The target is ribosomal RNA large subunit methyltransferase H from the Patescibacteria group.

Target sequence: MDIRLICVGRLKENHWSGAQKEYLKRLRPYLRLKVEEVEAEPISRTVPPEESKRRESERLSDRLTDDELIVVLDRRGDRLPSGDFARFLRQEGEPGRRLTFVVGGTTGLSDELLARSQKKISLSEMTFPHELARVILLEQLYRAMTILTGKRYHY

Starting minibinder sequence: SKAAETAKELRRLVKKGDFEAALKLLEKALAEKISLAHGVSVEALHLAAETADSGSSSGSSSGAKFFKDDDDFFRFFDIATKLMYKDS

Predicted starting complex, target first:
Amino acid sequence: MDIRLICVGRLKENHWSGAQKEYLKRLRPYLRLKVEEVEAEPISRTVPPEESKRRESERLSDRLTDDELIVVLDRRGDRLPSGDFARFLRQEGEPGRRLTFVVGGTTGLSDELLARSQKKISLSEMTFPHELARVILLEQLYRAMTILTGKRYHY
Amino acid sequence: SKAAETAKELRRLVKKGDFEAALKLLEKALAEKISLAHGVSVEALHLAAETADSGSSSGSSSGAKFFKDDDDFFRFFDIATKLMYKDS
């Protein structure tokens, strides 16, 4: 299974990058996973939230191609139980098609990028900081692989 | 509610800086296998994010970091995520 994760910005603190590293290590036996990062556009006195969102979404869109299934993280997306998420990954990923997960920055994703996606999923009704959302997604991917292979992890 | 009381206690323990008590509370919530876990999970993940970010700066030395190292952070985060996303 070939999975690509495209995110805005770097994980700046050791605890976030350490958690990412651990889940990537756990995922290595199950799937080919690549994490890519585009440059963040921080909000400033000259860059309002909508401009930050537009620029970051454009950088994400520039990395996307027509031959992949685009899955965006959006609070308004489908909340999938872990079993349903595991089935989604098997159904859409096992035919050899690349699944590309897109994680926006602090300002989220543009409407244009959302409209381009084939699937929108939500990790929670609550808003999470983008670093937390990325690490939760990696944990959910690992959990899904343990469900699909019968490994004792999912509680 | 039990979920609300547990979340309140978790926040209290984190503010107190008592990592081991907070971790034990999460472990107990996981062992009880109840809907209580969702409310605790959400609060735990929010607190982990908030505490981790404030603890990464050398300017926030109010005595001791809540997470001594990345292993403590990971232990806390891993259990909290298990609680948040368990099936019912």
């Amino acid at each position: 299974m070939d999975i690509r994760l495209i995110c805005v910005g770097r994980l700046k603190e050791n605890h976030w990058s350490g958690a990412q590293k651990e889940y990537l290590k756990r995922l290595r036996p199950y799937l080919r996973l690549k994490v890519e990062e585009v440059e963040a556009e921080p909000i400033s006195r000259t860059v309002p939230p909508e401009e930050s969102k537009r620029r970051e979404s454009e950088r994400l869109s520039d990395r996307l191609t027509d031959d992949e299934l685009i899955v965006v993280l959006d609070r308004r997306g489908d909340r999938l139980p872990s079993g349903d998420f595991a089935r989604f990954l098997r159904q859409e990923g096992e035919p050899g098609r690349r699944l590309t997960f897109v994680v926006g920055g602090t300002t989220g994703l543009s409407d244009e990028l959302l409209a381009r996606s084939q699937k929108k999923i939500s990790l929670s009704e609550m808003t999470f900081p983008h670093e937390l959302a990325r690490v939760i997604l990696l944990e959910q991917l690992y959990r899904a692989m343990t469900i699909l292979t019968g490994k004792r992890y999912h509680y | 509610s039990k979920a609300a009381e547990t979340a309140k206690e978790l926040r209290r323990l984190v503010k107190k800086g008592d990592f081991e008590a907070a971790l034990k509370l999460l472990e107990k919530a996981l062992a009880e296998k109840i809907s209580l876990a969702h409310g605790v999970s959400v609060e735990a993940l929010h607190l982990a994010a908030e505490t981790a970010d404030s603890g990464s700066s050398s300017g926030s030395s109010s005595g001791a970091k809540f997470f001594k190292d990345d292993d403590d952070f990971f232990r806390f985060f891993d259990i909290a995520t298990k609680l948040m996303y368990k099936d019912s």

Every structure and binding outcome here is computed, not measured.

With arginine in place of the binder's Leu30 and leucine in place of Asp78, predicted binding is weaker than for the starting design. Leu30 originally rests against target Tyr155, while Asp78 forms a salt bridge with target Arg26 and hydrogen bonds with Tyr23 and Tyr153. Leucine can make neither kind of bond, a plausible cost, but the variant cannot be placed reliably and neither substitution is isolated.

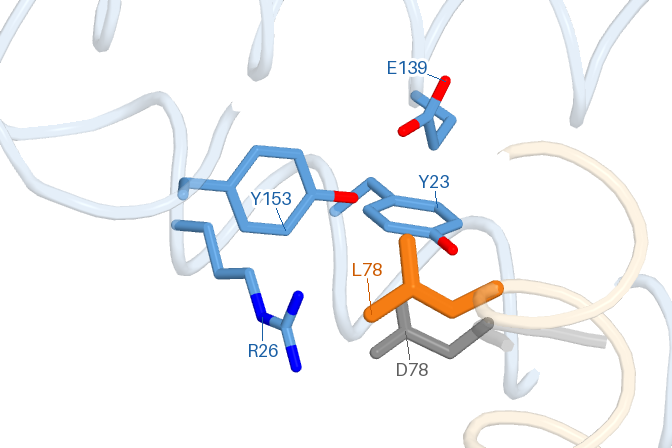
Leucine (orange) in place of Asp78 (gray), overlaid on the earlier pose, with target Tyr23, Arg26 and Tyr153 (blue). Only one of the repeated predictions is pictured each time, with dashes for its possible hydrogen bonds; the text follows the consensus of the predictions, so the two can differ.

With glutamate in place of Asp78, modelled binding improves greatly. Glu78 keeps the bonds to target Tyr23, Arg26 and Tyr153, and also lies against Tyr153. The extra methylene probably lets the acid reach these partners more comfortably. This becomes the best design so far.

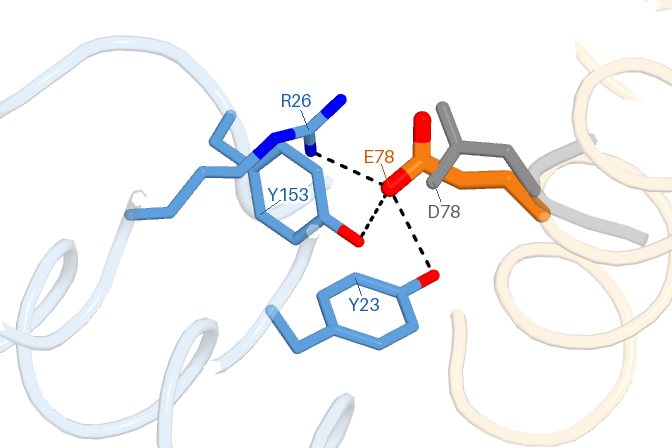
Glutamate in place of Asp78, with target Tyr23, Arg26 and Tyr153.

Arginine in place of Lys82 is flagged for a large predicted loss of affinity. Lys82 leans on target Tyr153, but the arginine variant has no dependable pose to compare. A bulkier positive group may sit poorly near target Arg143.

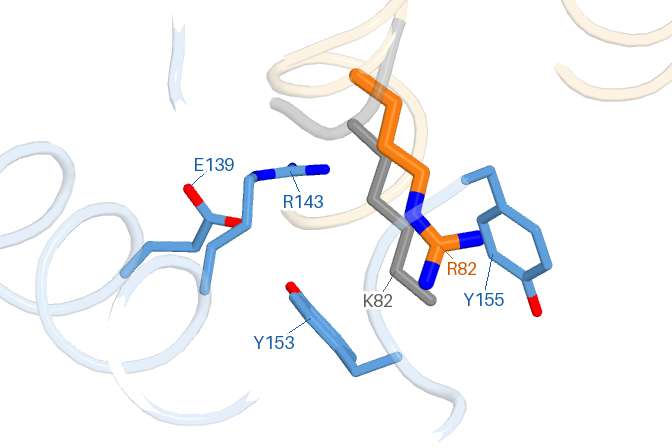
Arginine in place of Lys82, with target Arg143, Tyr153 and Tyr155.

If glutamate in place of Lys82 is tested, it is expected to come out ahead of the best design so far. Glu82 trades contact with target Tyr153 for Tyr155 and a salt bridge to Arg143, while binder Thr81 gains a hydrogen bond to target Glu139. Removing a positive charge near Arg143 plausibly helps, and the substitution is kept.

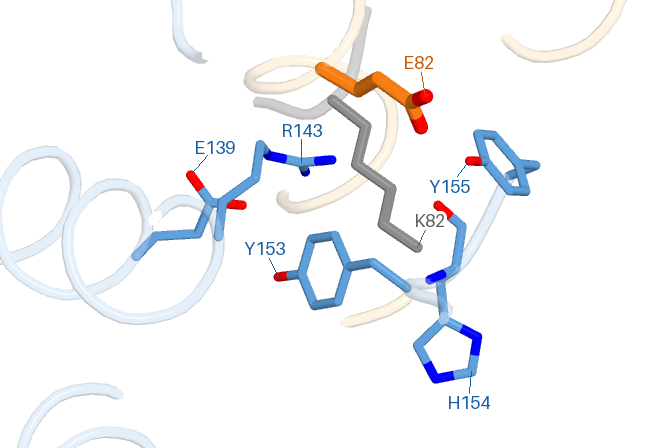
Glutamate in place of Lys82, with target Glu139, Arg143, Tyr153 and Tyr155.

With proline in place of Asp70, the modelled binder appears to fall far short of the best design so far. The hydrogen bond to target His15 disappears, and proline finds no lasting contact. Lacking a backbone amide hydrogen, it may also disturb the helix that carries much of the binder's interface.

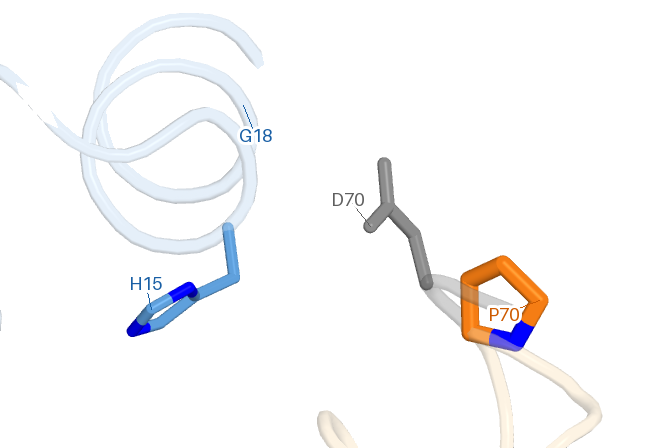
Proline in place of Asp70, with target His15 and Gly18.

With glutamine in place of Phe73 and phenylalanine in place of Asp87, predicted binding is much weaker. Phe73 sits against target His15 and Trp16, whereas Asp87, in the binder's tail, only grazes target Pro81. Losing the ring at 73 seems the likelier cause, though no trustworthy pose is available to check this.

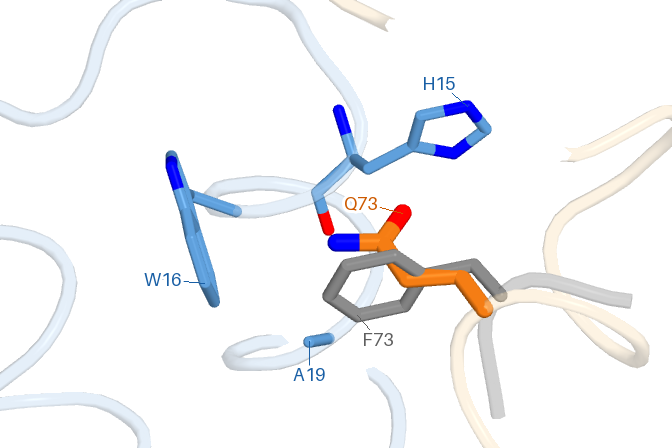
Glutamine in place of Phe73, overlaid on the earlier pose, with target His15, Trp16 and Ala19.

With tyrosine in place of His38 and tryptophan in place of Phe74, computed binding suffers badly. Beforehand, His38 hydrogen-bonds to target Arg79, and Phe74 fits against target Ala19, Glu22 and Tyr23. Either larger ring might crowd its site, but the variant's placement is too uncertain to tell.

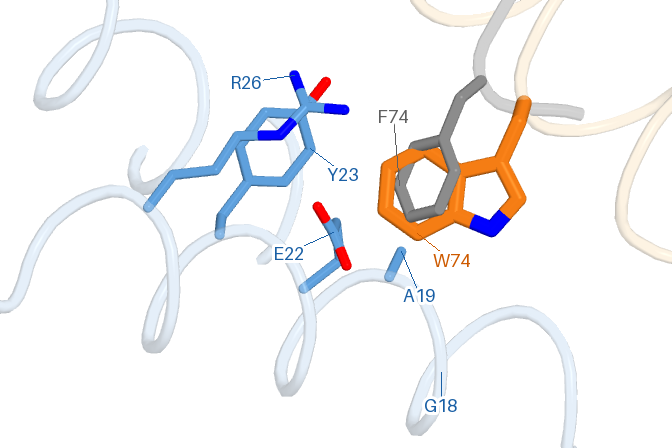
Tryptophan in place of Phe74, with target Ala19, Glu22 and Tyr23.

Asparagine in place of Tyr85 is flagged for a steep drop in predicted affinity. The tyrosine nestles against target Leu123, Ile136 and Gln140 and hydrogen-bonds to the Leu123 backbone. Asparagine bonds to target Ser82 and Gln140 but loses Leu123 and Ile136, suggesting that polar bonds alone cannot replace the ring's reach and nonpolar surface.

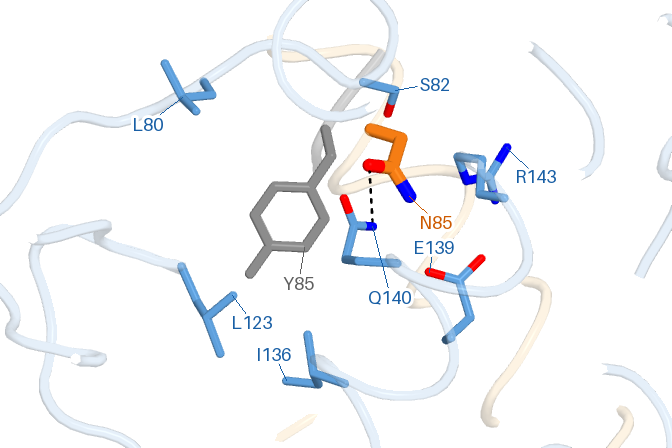
Asparagine in place of Tyr85, with target Ser82, Leu123, Ile136 and Gln140.

If glutamine in place of Glu78 and tryptophan in place of Glu82 are tested together, they are expected to finish far behind the best design so far. Gln78 leaves target Tyr23, Arg26 and Tyr153 for His154 and Tyr155. Trp82 spreads over target Arg143, Tyr153 and Tyr155, but the salt bridges at both positions are gone. The added aromatic contact apparently does not make up for the lost polar network.

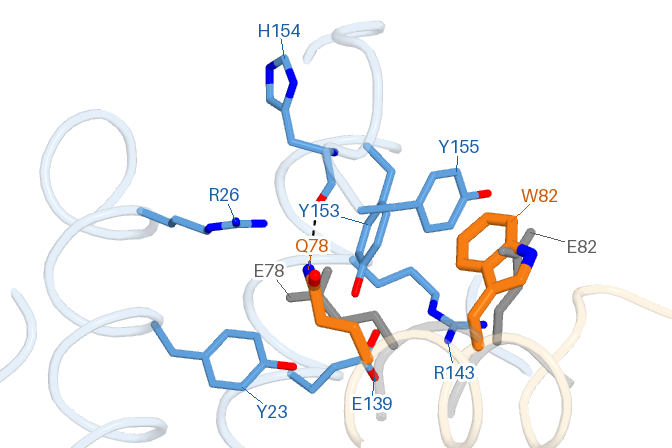
Glutamine in place of Glu78 and tryptophan in place of Glu82, with target Arg26, Arg143, Tyr153 and Tyr155.

With alanine in place of Val42 and glutamine in place of Ser88, the modelled binder appears to outbind the best design so far. Val42 only brushes target Ser124 and Met126, while Ala42 settles against Met126 and Phe128. Binder His38 and Glu43 gain contacts with target Ser124 and Met126, respectively, so the smaller side chain may let their helix approach more closely. Position 88 has no stable contact either way, though its contribution cannot be excluded. Both substitutions are carried forward.

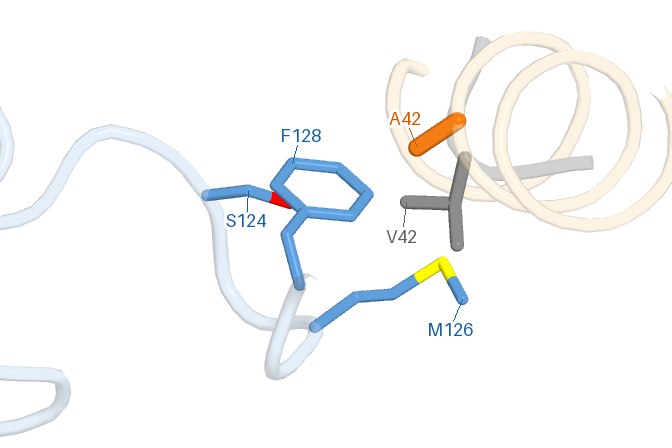
Alanine in place of Val42, with target Ser124, Met126 and Phe128.

With lysine in place of Asp71 and phenylalanine in place of Glu82, predicted binding is stronger, and both are kept. Phe82 gives up the salt bridge to target Arg143, bonds to it through the binder backbone instead, and lies against target Tyr153 and Tyr155. Binder Arg75 also gains a hydrogen bond to the backbone of target Tyr155. A ring plausibly suits this tyrosine-lined patch, although the charge reversal at 71 could matter even without a steady contact.

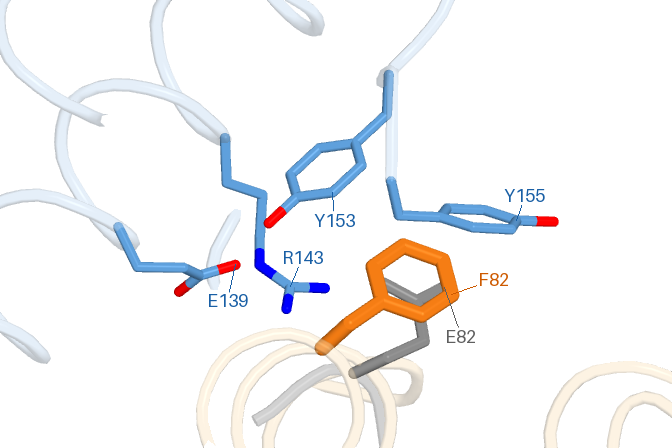
Phenylalanine in place of Glu82, with target Arg143, Tyr153 and Tyr155.

With asparagine in place of His38 and tyrosine in place of Phe74, modelled binding suffers heavily. Asn38 loses the histidine's hold on target Arg79 and Ser124. Tyr74 stays on target Ala19 but shifts from Glu22, Tyr23 and Arg26 toward His15 and Gly18, perhaps because the hydroxyl does not fit the original site. Either change could be responsible.

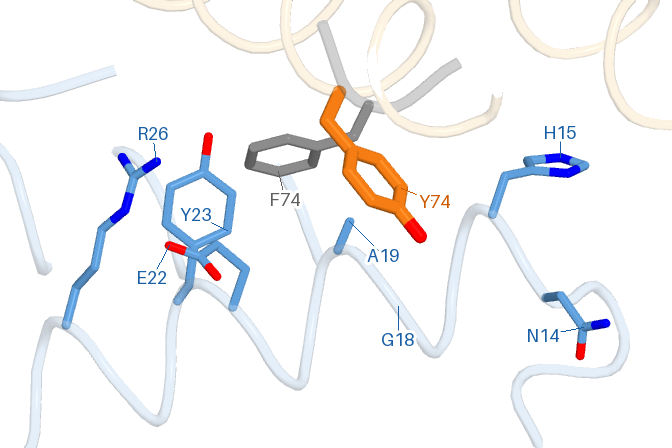
Tyrosine in place of Phe74, with target His15, Gly18, Ala19 and Tyr23.

Asparagine in place of Glu43, paired with threonine in place of Asp53, is flagged for a predicted affinity loss. Contact between position 43 and target Met126 becomes marginal, and Thr53 merely skims target His15 and Trp16, where aspartate makes hydrogen bonds. These losses seem to outweigh any relief from removing an acid near target Glu131.

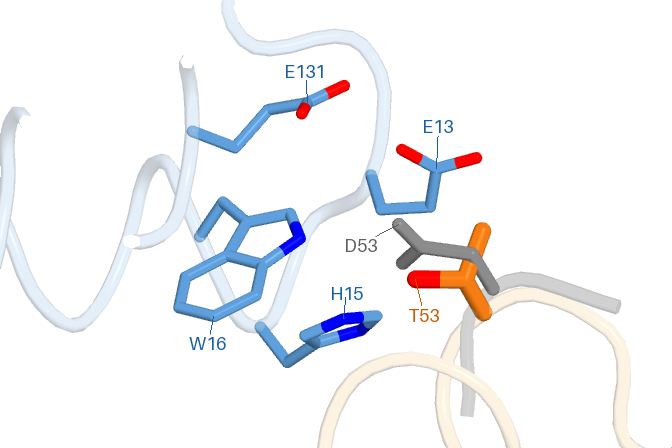
Threonine in place of Asp53, with target His15, Trp16 and Glu131.

If proline in place of Phe82 is tested, it is expected to trail the best design so far by a wide margin. Proline still touches target Arg143 and Tyr155, but loses Tyr153 and the backbone hydrogen bond to Arg143. It probably also distorts the binder helix between Glu78 and Tyr85.

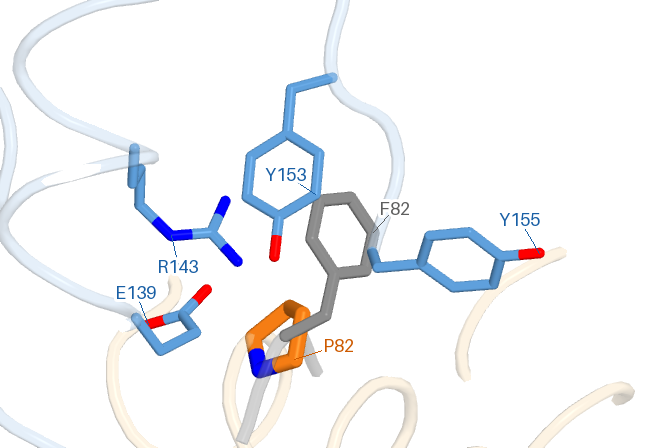
Proline in place of Phe82, with target Arg143, Tyr153 and Tyr155.

With tyrosine in place of both Asp70 and Phe73, the modelled binder appears to underperform the best design so far. Tyr70 adds hydrogen bonds to the backbone of target Asn14 and His15, but Tyr73 makes only glancing contact with target His15 and Trp16. Looser seating at 73 may cost more than the new bonds return.

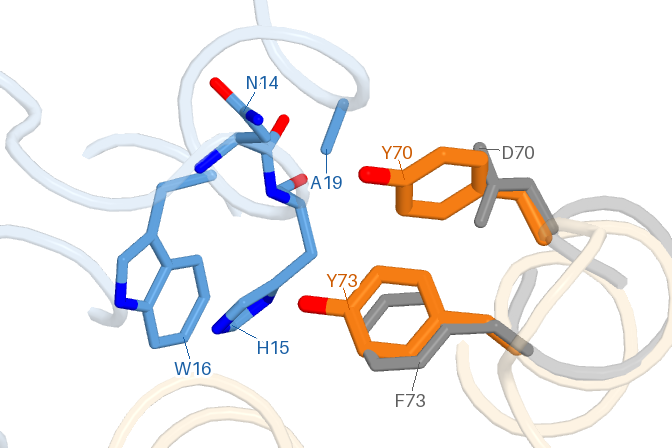
Tyrosine in place of Asp70 and Phe73, with the old binder overlaid on the new pose beside target Asn14, His15 and Trp16.

With leucine in place of Phe73 and serine in place of Gln88, predicted binding is weaker. Leu73 keeps target His15 but loses Trp16, consistent with a preference for phenylalanine's broad, flat ring. Ser88 also drops the contacts that Gln88 now makes with target Pro81 and Ser82, so the cost may be shared.

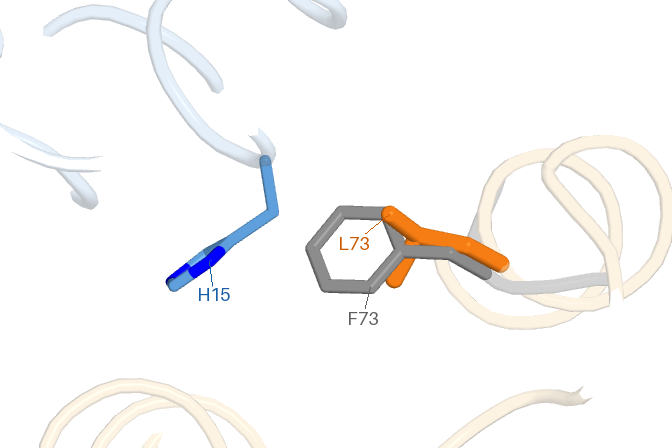
Leucine in place of Phe73, with the old binder overlaid on the new pose beside target His15.

With asparagine in place of both His46 and Asp72, computed binding improves, and both are kept. His46 rests on target Met126, Phe128 and Pro129. Asn46 retains the Phe128 contact and adds a hydrogen bond to the backbone of target Thr127, so a small amide may suit this loop. Position 72 has no persistent contact before or after, but its share is not separated out.

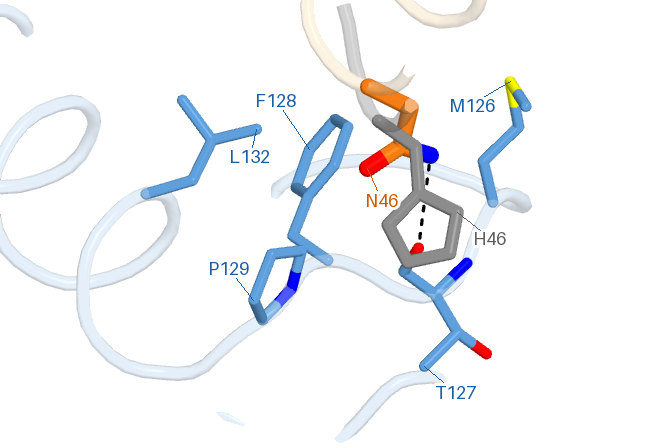
Asparagine in place of His46, with target Met126, Thr127, Phe128 and Pro129.

This last variant is the best overall, with a confidently modelled interface and far better predicted binding than the start. It carries Ala42, Asn46, Lys71, Asn72, Glu78, Phe82 and Gln88.

Final sequence: SKAAETAKELRRLVKKGDFEAALKLLEKALAEKISLAHGVSAEALNLAAETADSGSSSGSSSGAKFFKDDKNFFRFFEIATFLMYKDQ

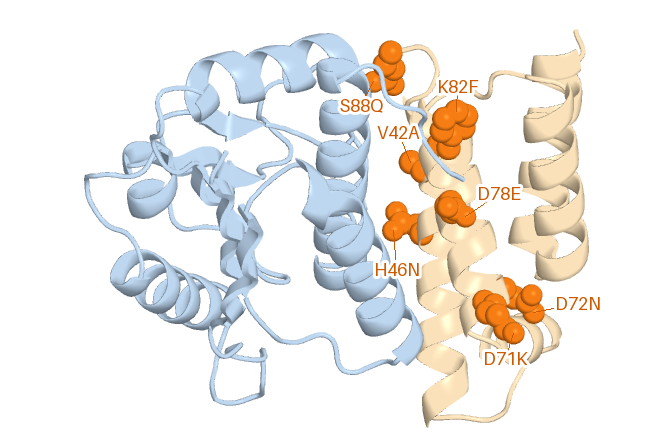
The final complex, with the target pale blue, the binder pale orange and side chains that differ from the start as orange spheres.

The predictions favor a binder helix that presents aromatic rings around a long acidic side chain. Single substitutions give the clearest support to Glu78, which pairs with target Arg26, and Tyr85, which reaches target Leu123 and Ile136. Mostly on paired evidence, phenylalanine is preferred at 73 against target His15 and Trp16, at 74 against target Ala19 and Tyr23, and at 82 against target Tyr153 and Tyr155. Binder Phe77, never varied, covers target Leu132, Val135 and Ile136.

On the binder's other main contact helix, the favored designs have a small residue at 42 and hydrogen-bonding side chains at 38, 46 and 53, though none is tested alone. The predictions argue against proline at 70 or 82, a positive charge at 82 and a short polar residue at 85, and less directly against losing the acid at 78 or replacing Phe73 or Phe74, even with other aromatics.